# Shaping a minibinder against a DUF3343 protein

The target, a DUF3343 domain-containing protein from Eubacteriales, posed a problem of mixed chemistry. Its site combined exposed nonpolar side chains on a helix and a strand with a border of lysines and arginines. A binder had to cover the greasy surface while accommodating the charges around it.

Target sequence (possibly one domain of the protein): MNLEKTKCNTNTYIATFFSHFGAIRFKKIYEKEFLEMIIMPVPRDLSSSCGTCVKFKKEYLCCDNLKHNDEIEQIVQLIDKKYKTIYKAENI

Starting minibinder, 81 residues: GEYLYDAVIIGPPHEYDVENEEEYEFLIIFFEFDPKKKKIKFYYEYKNVENPEEIKRRALERFLERVKRRFGVENPEIEEV

Structure prediction before any mutation:
């Protein structure tokens, strides 16, 4: 049985947040839309203000339409074990 | 608004492989206390942690003590989110 052969070419993203509850709200808003969402500690190679992030999968992420984007610090795409920034808040 | 916040993060080594996070051990608890509603909200998530309920219970007890000390509230409403 080839249940996983539906050709799901998803990209892996990591979002960081200015607060822990920002991560929780992001997960609740998008948990029915994005795949494999998990709140987890931020990896060493990715700096974050609050120490937690959300990893998720999506075929194509359009950052311009994200809700509550003022809570999102950055979003990176994981490509070949490296991070490519695709969104970053201008608040420093 | 003088909300009280706290967090407990027990995690894998900093150099863990994020693509295989399900093979790592971590636990995350976030607390928020709303003094107007006298209500605690908390978020709780873990993977592969030994005795995760005991860790949660101890962390909540510590946060309850902080709430009692700072605000004098002994029996706040508690909601897991």
């Amino acid at each position: 049985m080839n249940l996983e052969k539906t050709k799901c070419n998803t990209n892996t993203y990591i979002a960081t947040f200015f607060s822990h509850f920002g991560a929780i709200r992001f997960k609740k808003i998008y948990e029915k839309e994005f795949l494999e969402m998990i709140i987890m500690p931020v990896p060493r190679d990715l700096s974050s203000s609050c120490g937690t992030c959300v990893k998720f999968k999506k075929e194509y992420l359009c950052c311009d339409n994200l809700k509550h984007n003022d809570e999102i610090e950055q979003i990176v795409q994981l490509i070949d074990k490296k991070y490519k920034t695709i969104y970053k808040a201008e608040n420093i | 608004g003088e909300y009280l916040y706290d967090a407990v993060i027990i995690g894998p080594p900093h150099e863990y492989d994020v693509e295989n996070e399900e093979e790592y051990e971590f636990l995350i608890i976030f607390f928020e206390f709303d003094p107007k509603k006298k209500k605690i909200k908390f978020y709780y998530e873990y993977k592969n942690v030994e005795n995760p309920e005991e860790i949660k219970r101890r962390a909540l007890e510590r946060f309850l003590e902080r709430v009692k000390r700072r605000f004098g509230v002994e029996n706040p409403e508690i909601e897991e989110v």

The structures and binding effects described here, however believable, were all computed and never measured. Every mutation was made in the binder, and each design was compared with the parent sequence, the best one found up to that point.

## The C-terminus and the central strand

The interface after V81A was plausibly as stable as before, and the parent sequence was retained. The binder's terminal Val81 had only grazed target Lys28, and alanine only grazed target Ile24. So peripheral a side chain probably had little packing to lose.

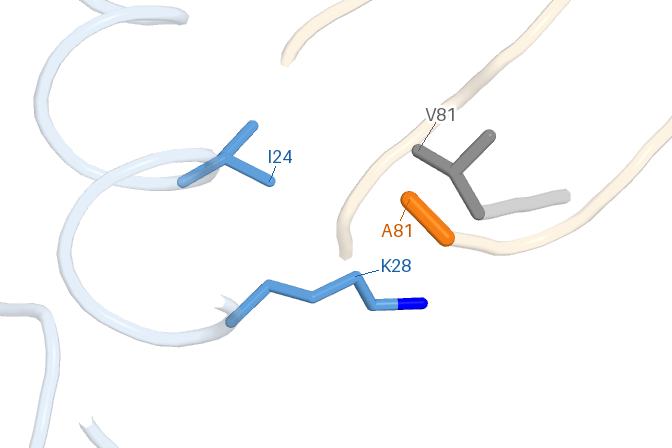
V81A near target Ile24 and Lys28, with the old side chain in gray, the new one in orange and target residues in blue. The close-ups each come from a single predicted structure, whose polar contacts are dashed; the discussion ignores those that don't recur across predictions.

Binding after I28V+E32D was predicted to be weaker, and the pair was dropped. On the binder's second strand, Ile28 had rested on target Ile39 and Pro41, and Glu32 on target Phe21. Each replacement was a carbon shorter and may have fallen short of its partners, but the complex could not be modelled reliably enough to tell.

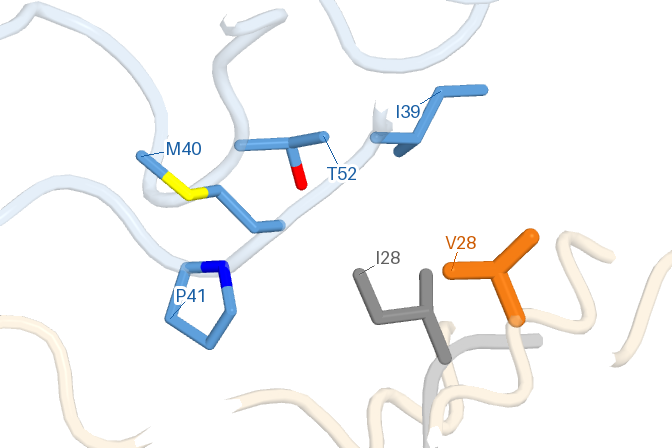
I28V with target Ile39, Met40, Pro41 and Thr52.

F26M brought no predicted change from the parent sequence, which stayed in place. Phe26, on the same strand, had covered target Ile38 and Pro41, whereas methionine lay against Met40 and Pro41. A flexible nonpolar chain apparently could substitute for the ring here, although binder His14 lost its backbone hydrogen bond to target Arg44.

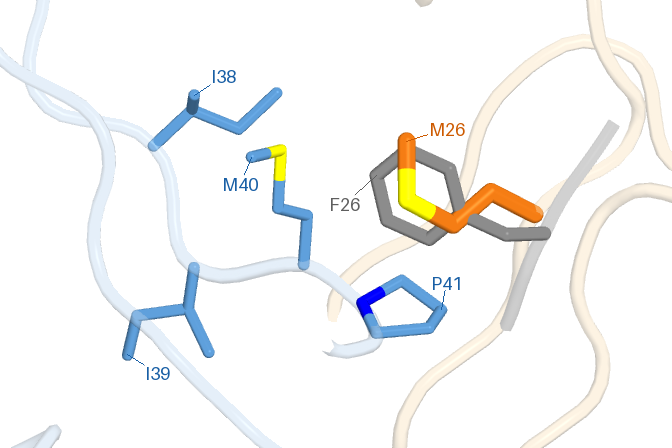
F26M with target Ile38, Ile39, Met40 and Pro41.

## The loops and the third strand

The interface after Y24W was plausibly more stable, and this design became the parent sequence. Binder Tyr24, in a loop, had made no lasting contact, while tryptophan reached target Ile38, Met40 and Lys55. Its larger ring system probably buried nonpolar surface that tyrosine had left open. That appeared to outweigh the loss of binder His14's contacts with target Arg44 and binder Glu21's packing on target Ile38.

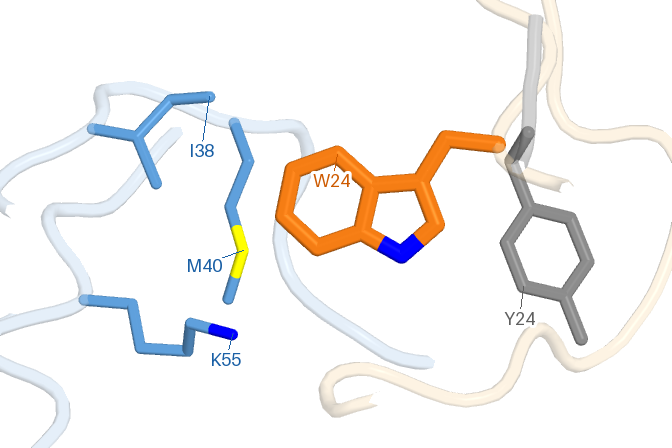
Y24W with target Ile38, Met40 and Lys55.

Binding after Y16V+Y43V was predicted to be far weaker, so neither mutation was kept. The binder's loop residue Tyr16 had hydrogen-bonded to the backbone of target Pro41 and leaned on Pro43. Its Tyr43, on the third strand, had lain against target Ile24 and Ile39 in the starting model. Valine offered neither the reach nor the hydroxyl, but no dependable pose emerged and the two losses could not be separated.

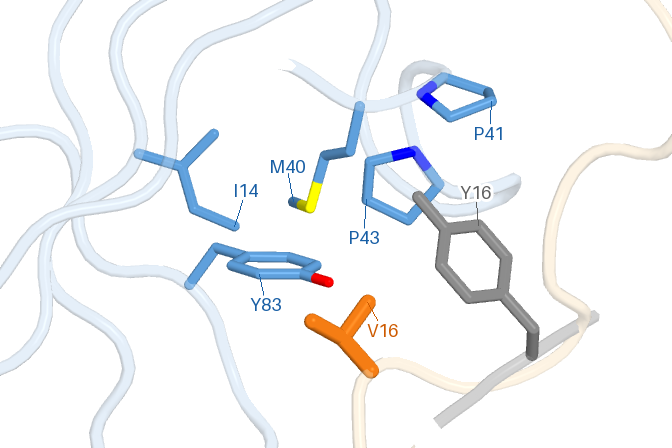
Y16V, with the variant laid onto the earlier design's pose, beside target Met40, Pro41, Pro43 and Tyr83.

K47R left the design level with the parent sequence in the prediction and was not adopted. Lysine and arginine at this third-strand position both merely brushed target Ile38. The exchange preserved the charge at a spot that apparently contributed little.

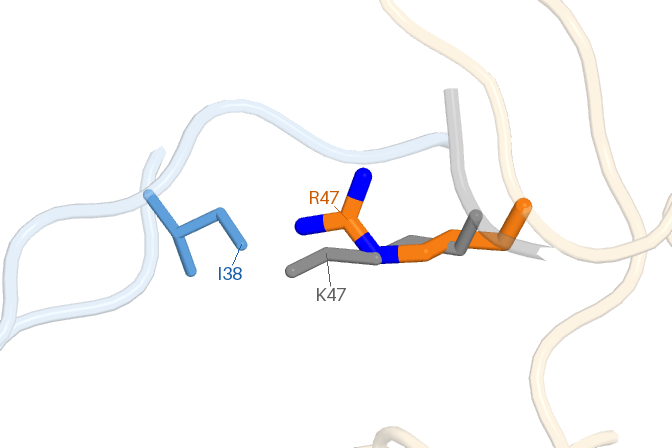
K47R beside target Ile38.

The interface after E15D+K41D was plausibly more stable, and both mutations entered the parent sequence. Binder Glu15 had packed on target Arg44 and bonded to its backbone, but had also sat close to the like charge of target Asp45. The shorter aspartate withdrew from steady contact. On the binder's third strand, residue 41 only skimmed target Phe21 before and after, while binder Glu32 gained a salt bridge to target Arg25. Relieved repulsion or a better charge match to the target's basic helix could have helped, though neither mutation was tested alone.

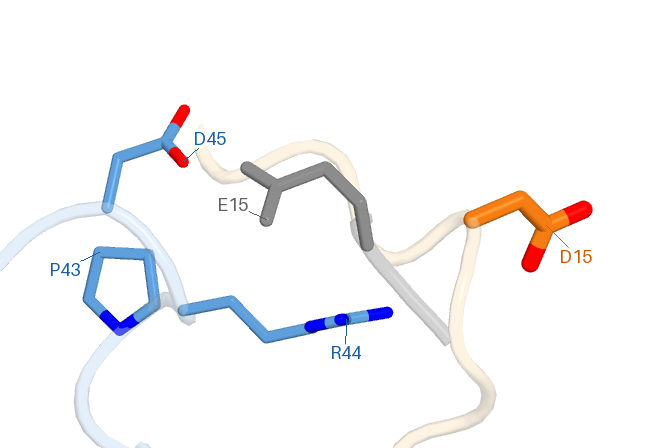
E15D with target Pro43, Arg44 and Asp45.

Binding after H14Y+Y16S was predicted to be far weaker, and the pair was discarded. At binder position 14, tyrosine packed on target Arg44 in place of histidine's hydrogen bond. Ser16 lost the bond to the backbone of target Pro41 and the packing on Pro41 and Pro43. Serine still had a hydroxyl, but presumably held it too close to its own backbone to span the gap.

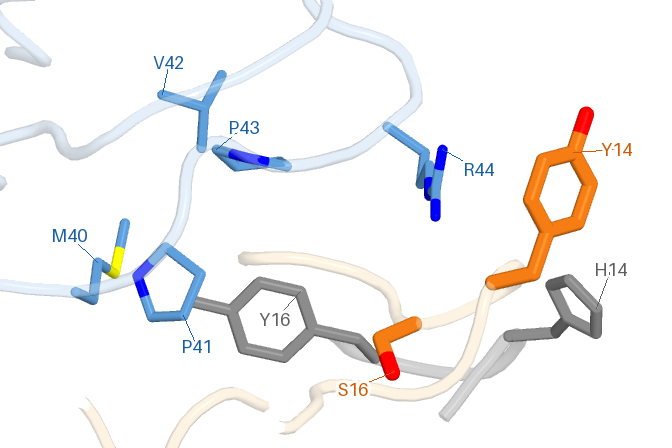
H14Y+Y16S with target Met40, Pro41, Val42, Pro43 and Arg44.

E21Q+W24V was a large predicted regression from the parent sequence and went no further. Neutral glutamine could not preserve binder Glu21's salt bridge to target Lys55, and valine lost Trp24's contact with target Ile38 and Met40. Binder Val18 also came off target Met40. The loop had given up both a charge pair and a nonpolar cover, and either could have mattered.

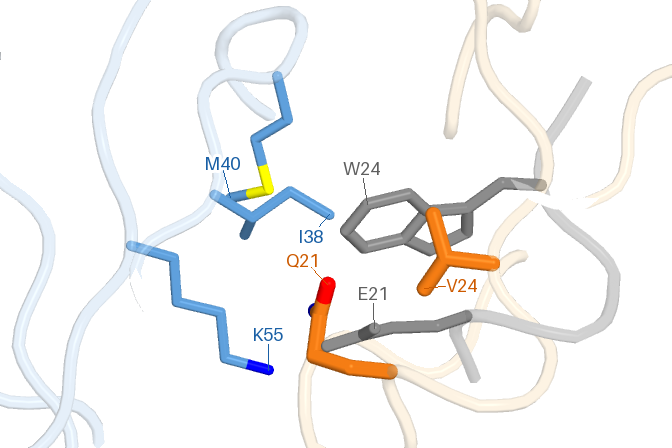
E21Q+W24V with target Ile38, Met40 and Lys55.

## The sheet face and its flanking loops

The interface after I28Y+F30Q was plausibly much less stable, and the parent sequence stood. Binder Tyr28 packed on target Ile39, Met40 and Pro41, where isoleucine had made only light contact in this parent. Gln30 kept Phe30's contacts with target Phe21 and Ile24 but lost His20 and Thr52, and binder Phe26 left target Met40 and Pro41. A polar amide on a greasy patch, or a bulky ring displacing its neighbor, may have been responsible.

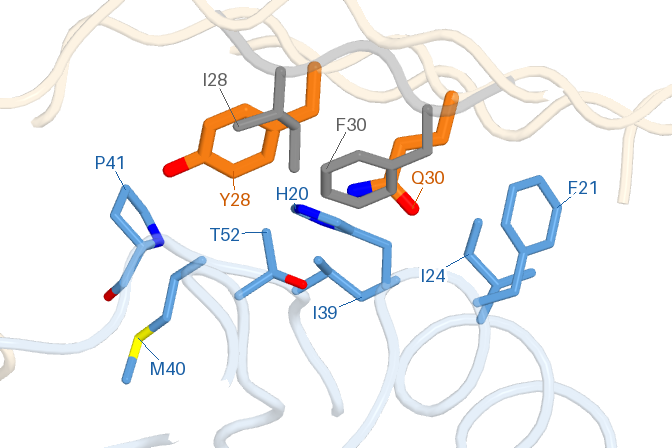
I28Y+F30Q with target His20, Phe21, Ile24, Ile39, Met40, Pro41 and Thr52.

Binding after Y16F+E21L was predicted to be far weaker, and both mutations were set aside. Neither new side chain held a steady contact. Phenylalanine lacked only the hydroxyl of binder Tyr16, yet the packing on target Pro41 and Pro43 vanished along with the hydrogen bond, suggesting that the bond had positioned the ring. Leucine's inability to pair with target Lys55 was an equally possible cause of the decline.

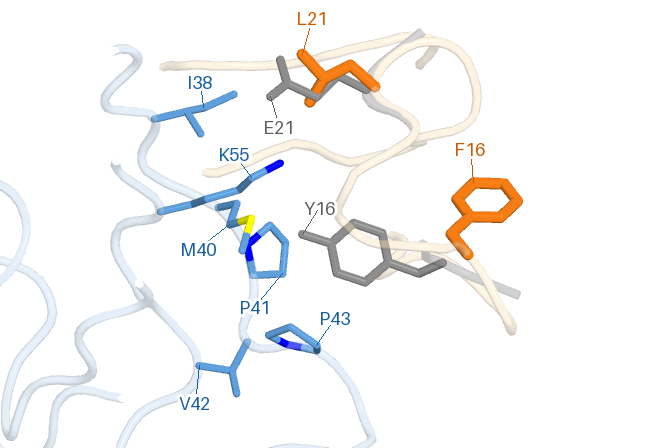
Y16F+E21L with target Ile38, Met40, Pro41, Val42, Pro43 and Lys55.

E21L+V81G fell far behind the parent sequence in the prediction and was not carried forward. Binder Leu21 barely reached target Lys55, and Gly81 lost valine's faint contact with target Phe21 and Ile24. Binder Tyr16, although unchanged, lost its hold on target Pro41. The earlier tolerance of alanine at position 81 made the missing salt bridge the likelier cause, but glycine could have had effects of its own.

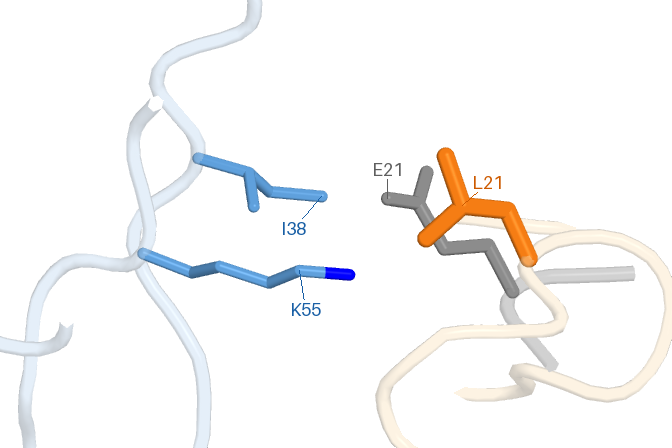
E21L with target Ile38 and Lys55.

The interface after F30L+K47R was plausibly more stable, and the pair joined the parent sequence. Binder Leu30 kept target His20 and Ile24, gave up Phe21 and Thr52, and picked up Ile39. Nearby, binder Ile28 settled onto target Met40 and Pro41, and binder Ile9 onto target Thr52. Arg47 still only brushed target Ile38 and had been neutral alone in an earlier parent. Leucine was therefore the probable source of the gain, perhaps because a smaller nonpolar group let the sheet sit closer.

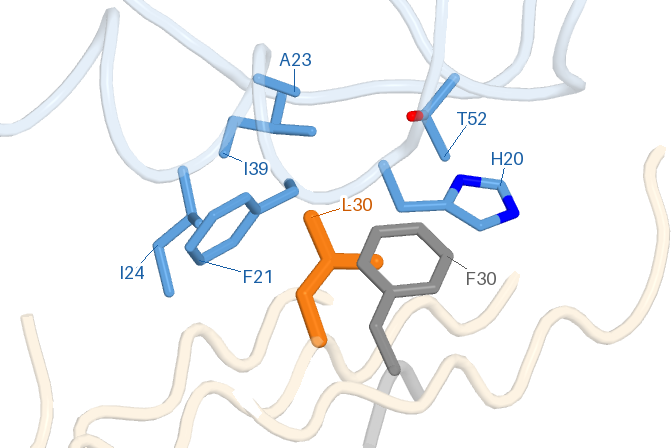
F30L with target His20, Phe21, Ala23, Ile24, Ile39 and Thr52.

Binding after Y16R+E32K was predicted to be far weaker, and the design was abandoned. Binder Arg16 retained none of tyrosine's contacts with target Pro41 and Pro43. Lys32 still lay on target Phe21, but the charge reversal removed Glu32's salt bridges to target Arg25 and Lys28. Both mutations brought positive charge toward an already basic site, and their shares of the loss were unresolved.

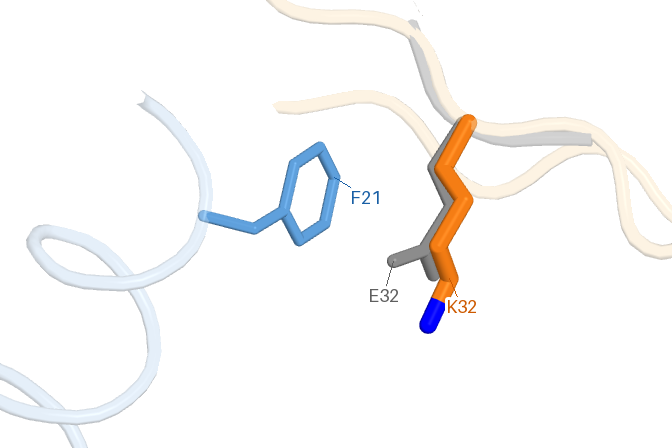
E32K beside target Phe21, with the old binder laid onto the new pose.

## Across the sheet and along the rim

F26M+E45Q was a predicted step back from the parent sequence and was not retained. Binder Met26 only grazed target Ile39 and Pro41, where phenylalanine had packed on Met40 and Pro41. Binder Tyr16 and Ile28 also lost packing on that proline. On the third strand, Gln45 lay against target Ile38 as glutamate had. Since F26M had been neutral earlier, either the altered surroundings now favored the ring or the lost negative charge mattered.

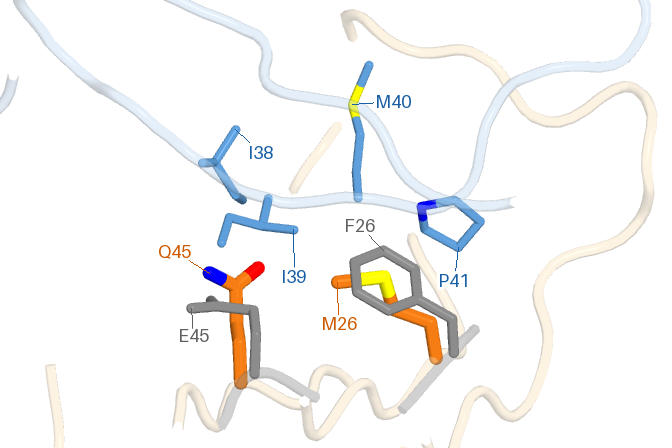
F26M+E45Q with target Ile38, Ile39, Met40 and Pro41.

The interface after H14Y was plausibly as stable as before, leaving the parent sequence unchanged. Tyrosine gave up binder His14's hydrogen bond to target Arg44 and scarcely touched that residue, while binder Asp17 gained a salt bridge to target Lys81. This tolerance pointed to Y16S as the main liability in H14Y+Y16S, although the parent had changed since then.

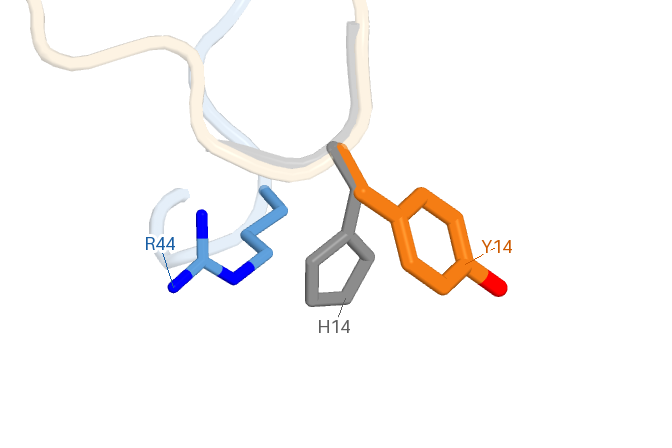
H14Y beside target Arg44.

Binding after E32L+E45L was predicted to be about the same, and the parent sequence was kept. Binder Leu32 traded the salt bridges to target Arg25 and Lys28 for packing on Ile24 as well as Phe21. Leu45 made only slight contact with target Ile38 and Ile39. Nonpolar contact may have compensated for the lost charge pairs, and neither glutamate appeared indispensable. Binder Asp15 also moved onto target Arg44 and near Asp45 without a net penalty, which left the repulsion explanation for E15D uncertain.

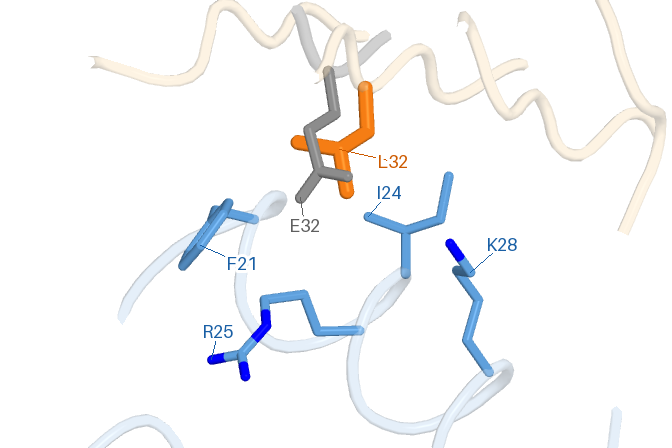
E32L with target Phe21, Ile24, Arg25 and Lys28.

A7K+I28M was a large predicted regression from the parent sequence and was dropped. On the binder's first strand, Lys7 packed on target His20 as alanine had. Met28 added target Ile39 and Thr52 to isoleucine's contacts, but binder Ile9 lost target Thr52 and binder Leu30 lost target His20. The longer side chains may have crowded their neighbors, though the contacts alone did not explain so large a decline.

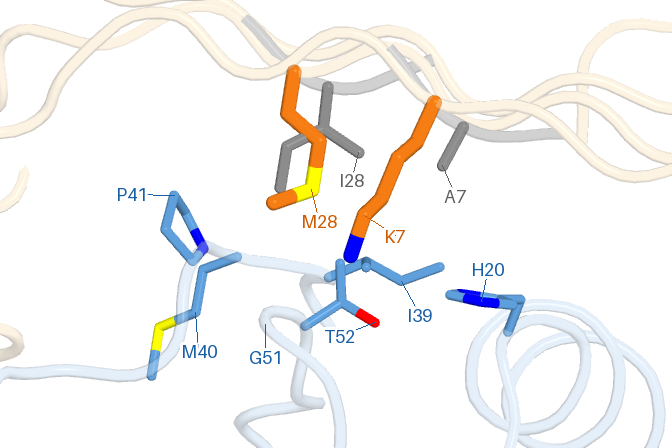
A7K+I28M with target His20, Ile39, Met40, Pro41, Gly51 and Thr52.

## What this target wants from a binder

The best design carried E15D+Y24W+F30L+K41D+K47R. It had a confidently modelled interface and was predicted to bind far better than the starting minibinder.

Its sequence: GEYLYDAVIIGPPHDYDVENEEEWEFLIILFEFDPKKKKIDFYYEYRNVENPEEIKRRALERFLERVKRRFGVENPEIEEV

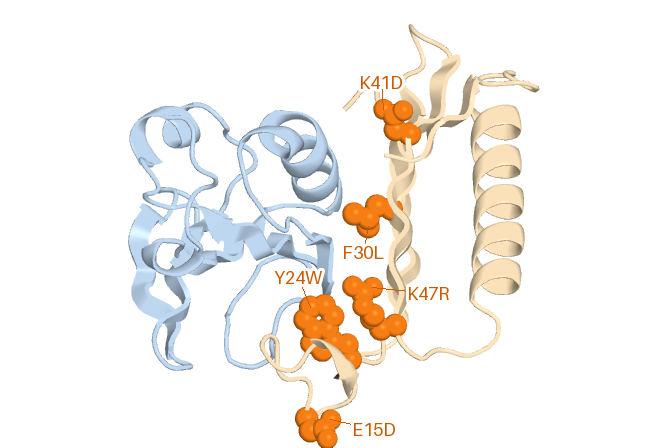
The whole final complex, with the target in pale blue, the binder in pale orange and side chains that differ from the start as orange spheres.

The predictions favored a fitted nonpolar surface on the binder: tryptophan at position 24 over target Ile38 and Met40, Phe26 and Ile28 over target Met40 and Pro41, and leucine at position 30 against target His20, Ile24 and Ile39. Beside this surface, binder Tyr16 and Tyr43 combined ring packing with hydrogen bonds to the backbone of target Pro41 and Ile39, respectively.

At the rim, the predictions leaned toward acidic side chains. Binder Asp41 paired with target Lys28 in the final model, and binder Glu32 with Arg25 and Lys28, although leucine was tolerated there. Binder Glu21 also looked worth keeping, even though its salt bridge to target Lys55 was not evident in the final model. Binder positions 14, 47 and 81 accepted modest substitutions.

The predictions disfavored designs that replaced binder Tyr16, Glu21 or Ile28, shrank Trp24, made position 30 polar, or put lysine at 7 or 32. All of these warnings came from paired mutations, so they marked risky changes without fixing the cost of any single one.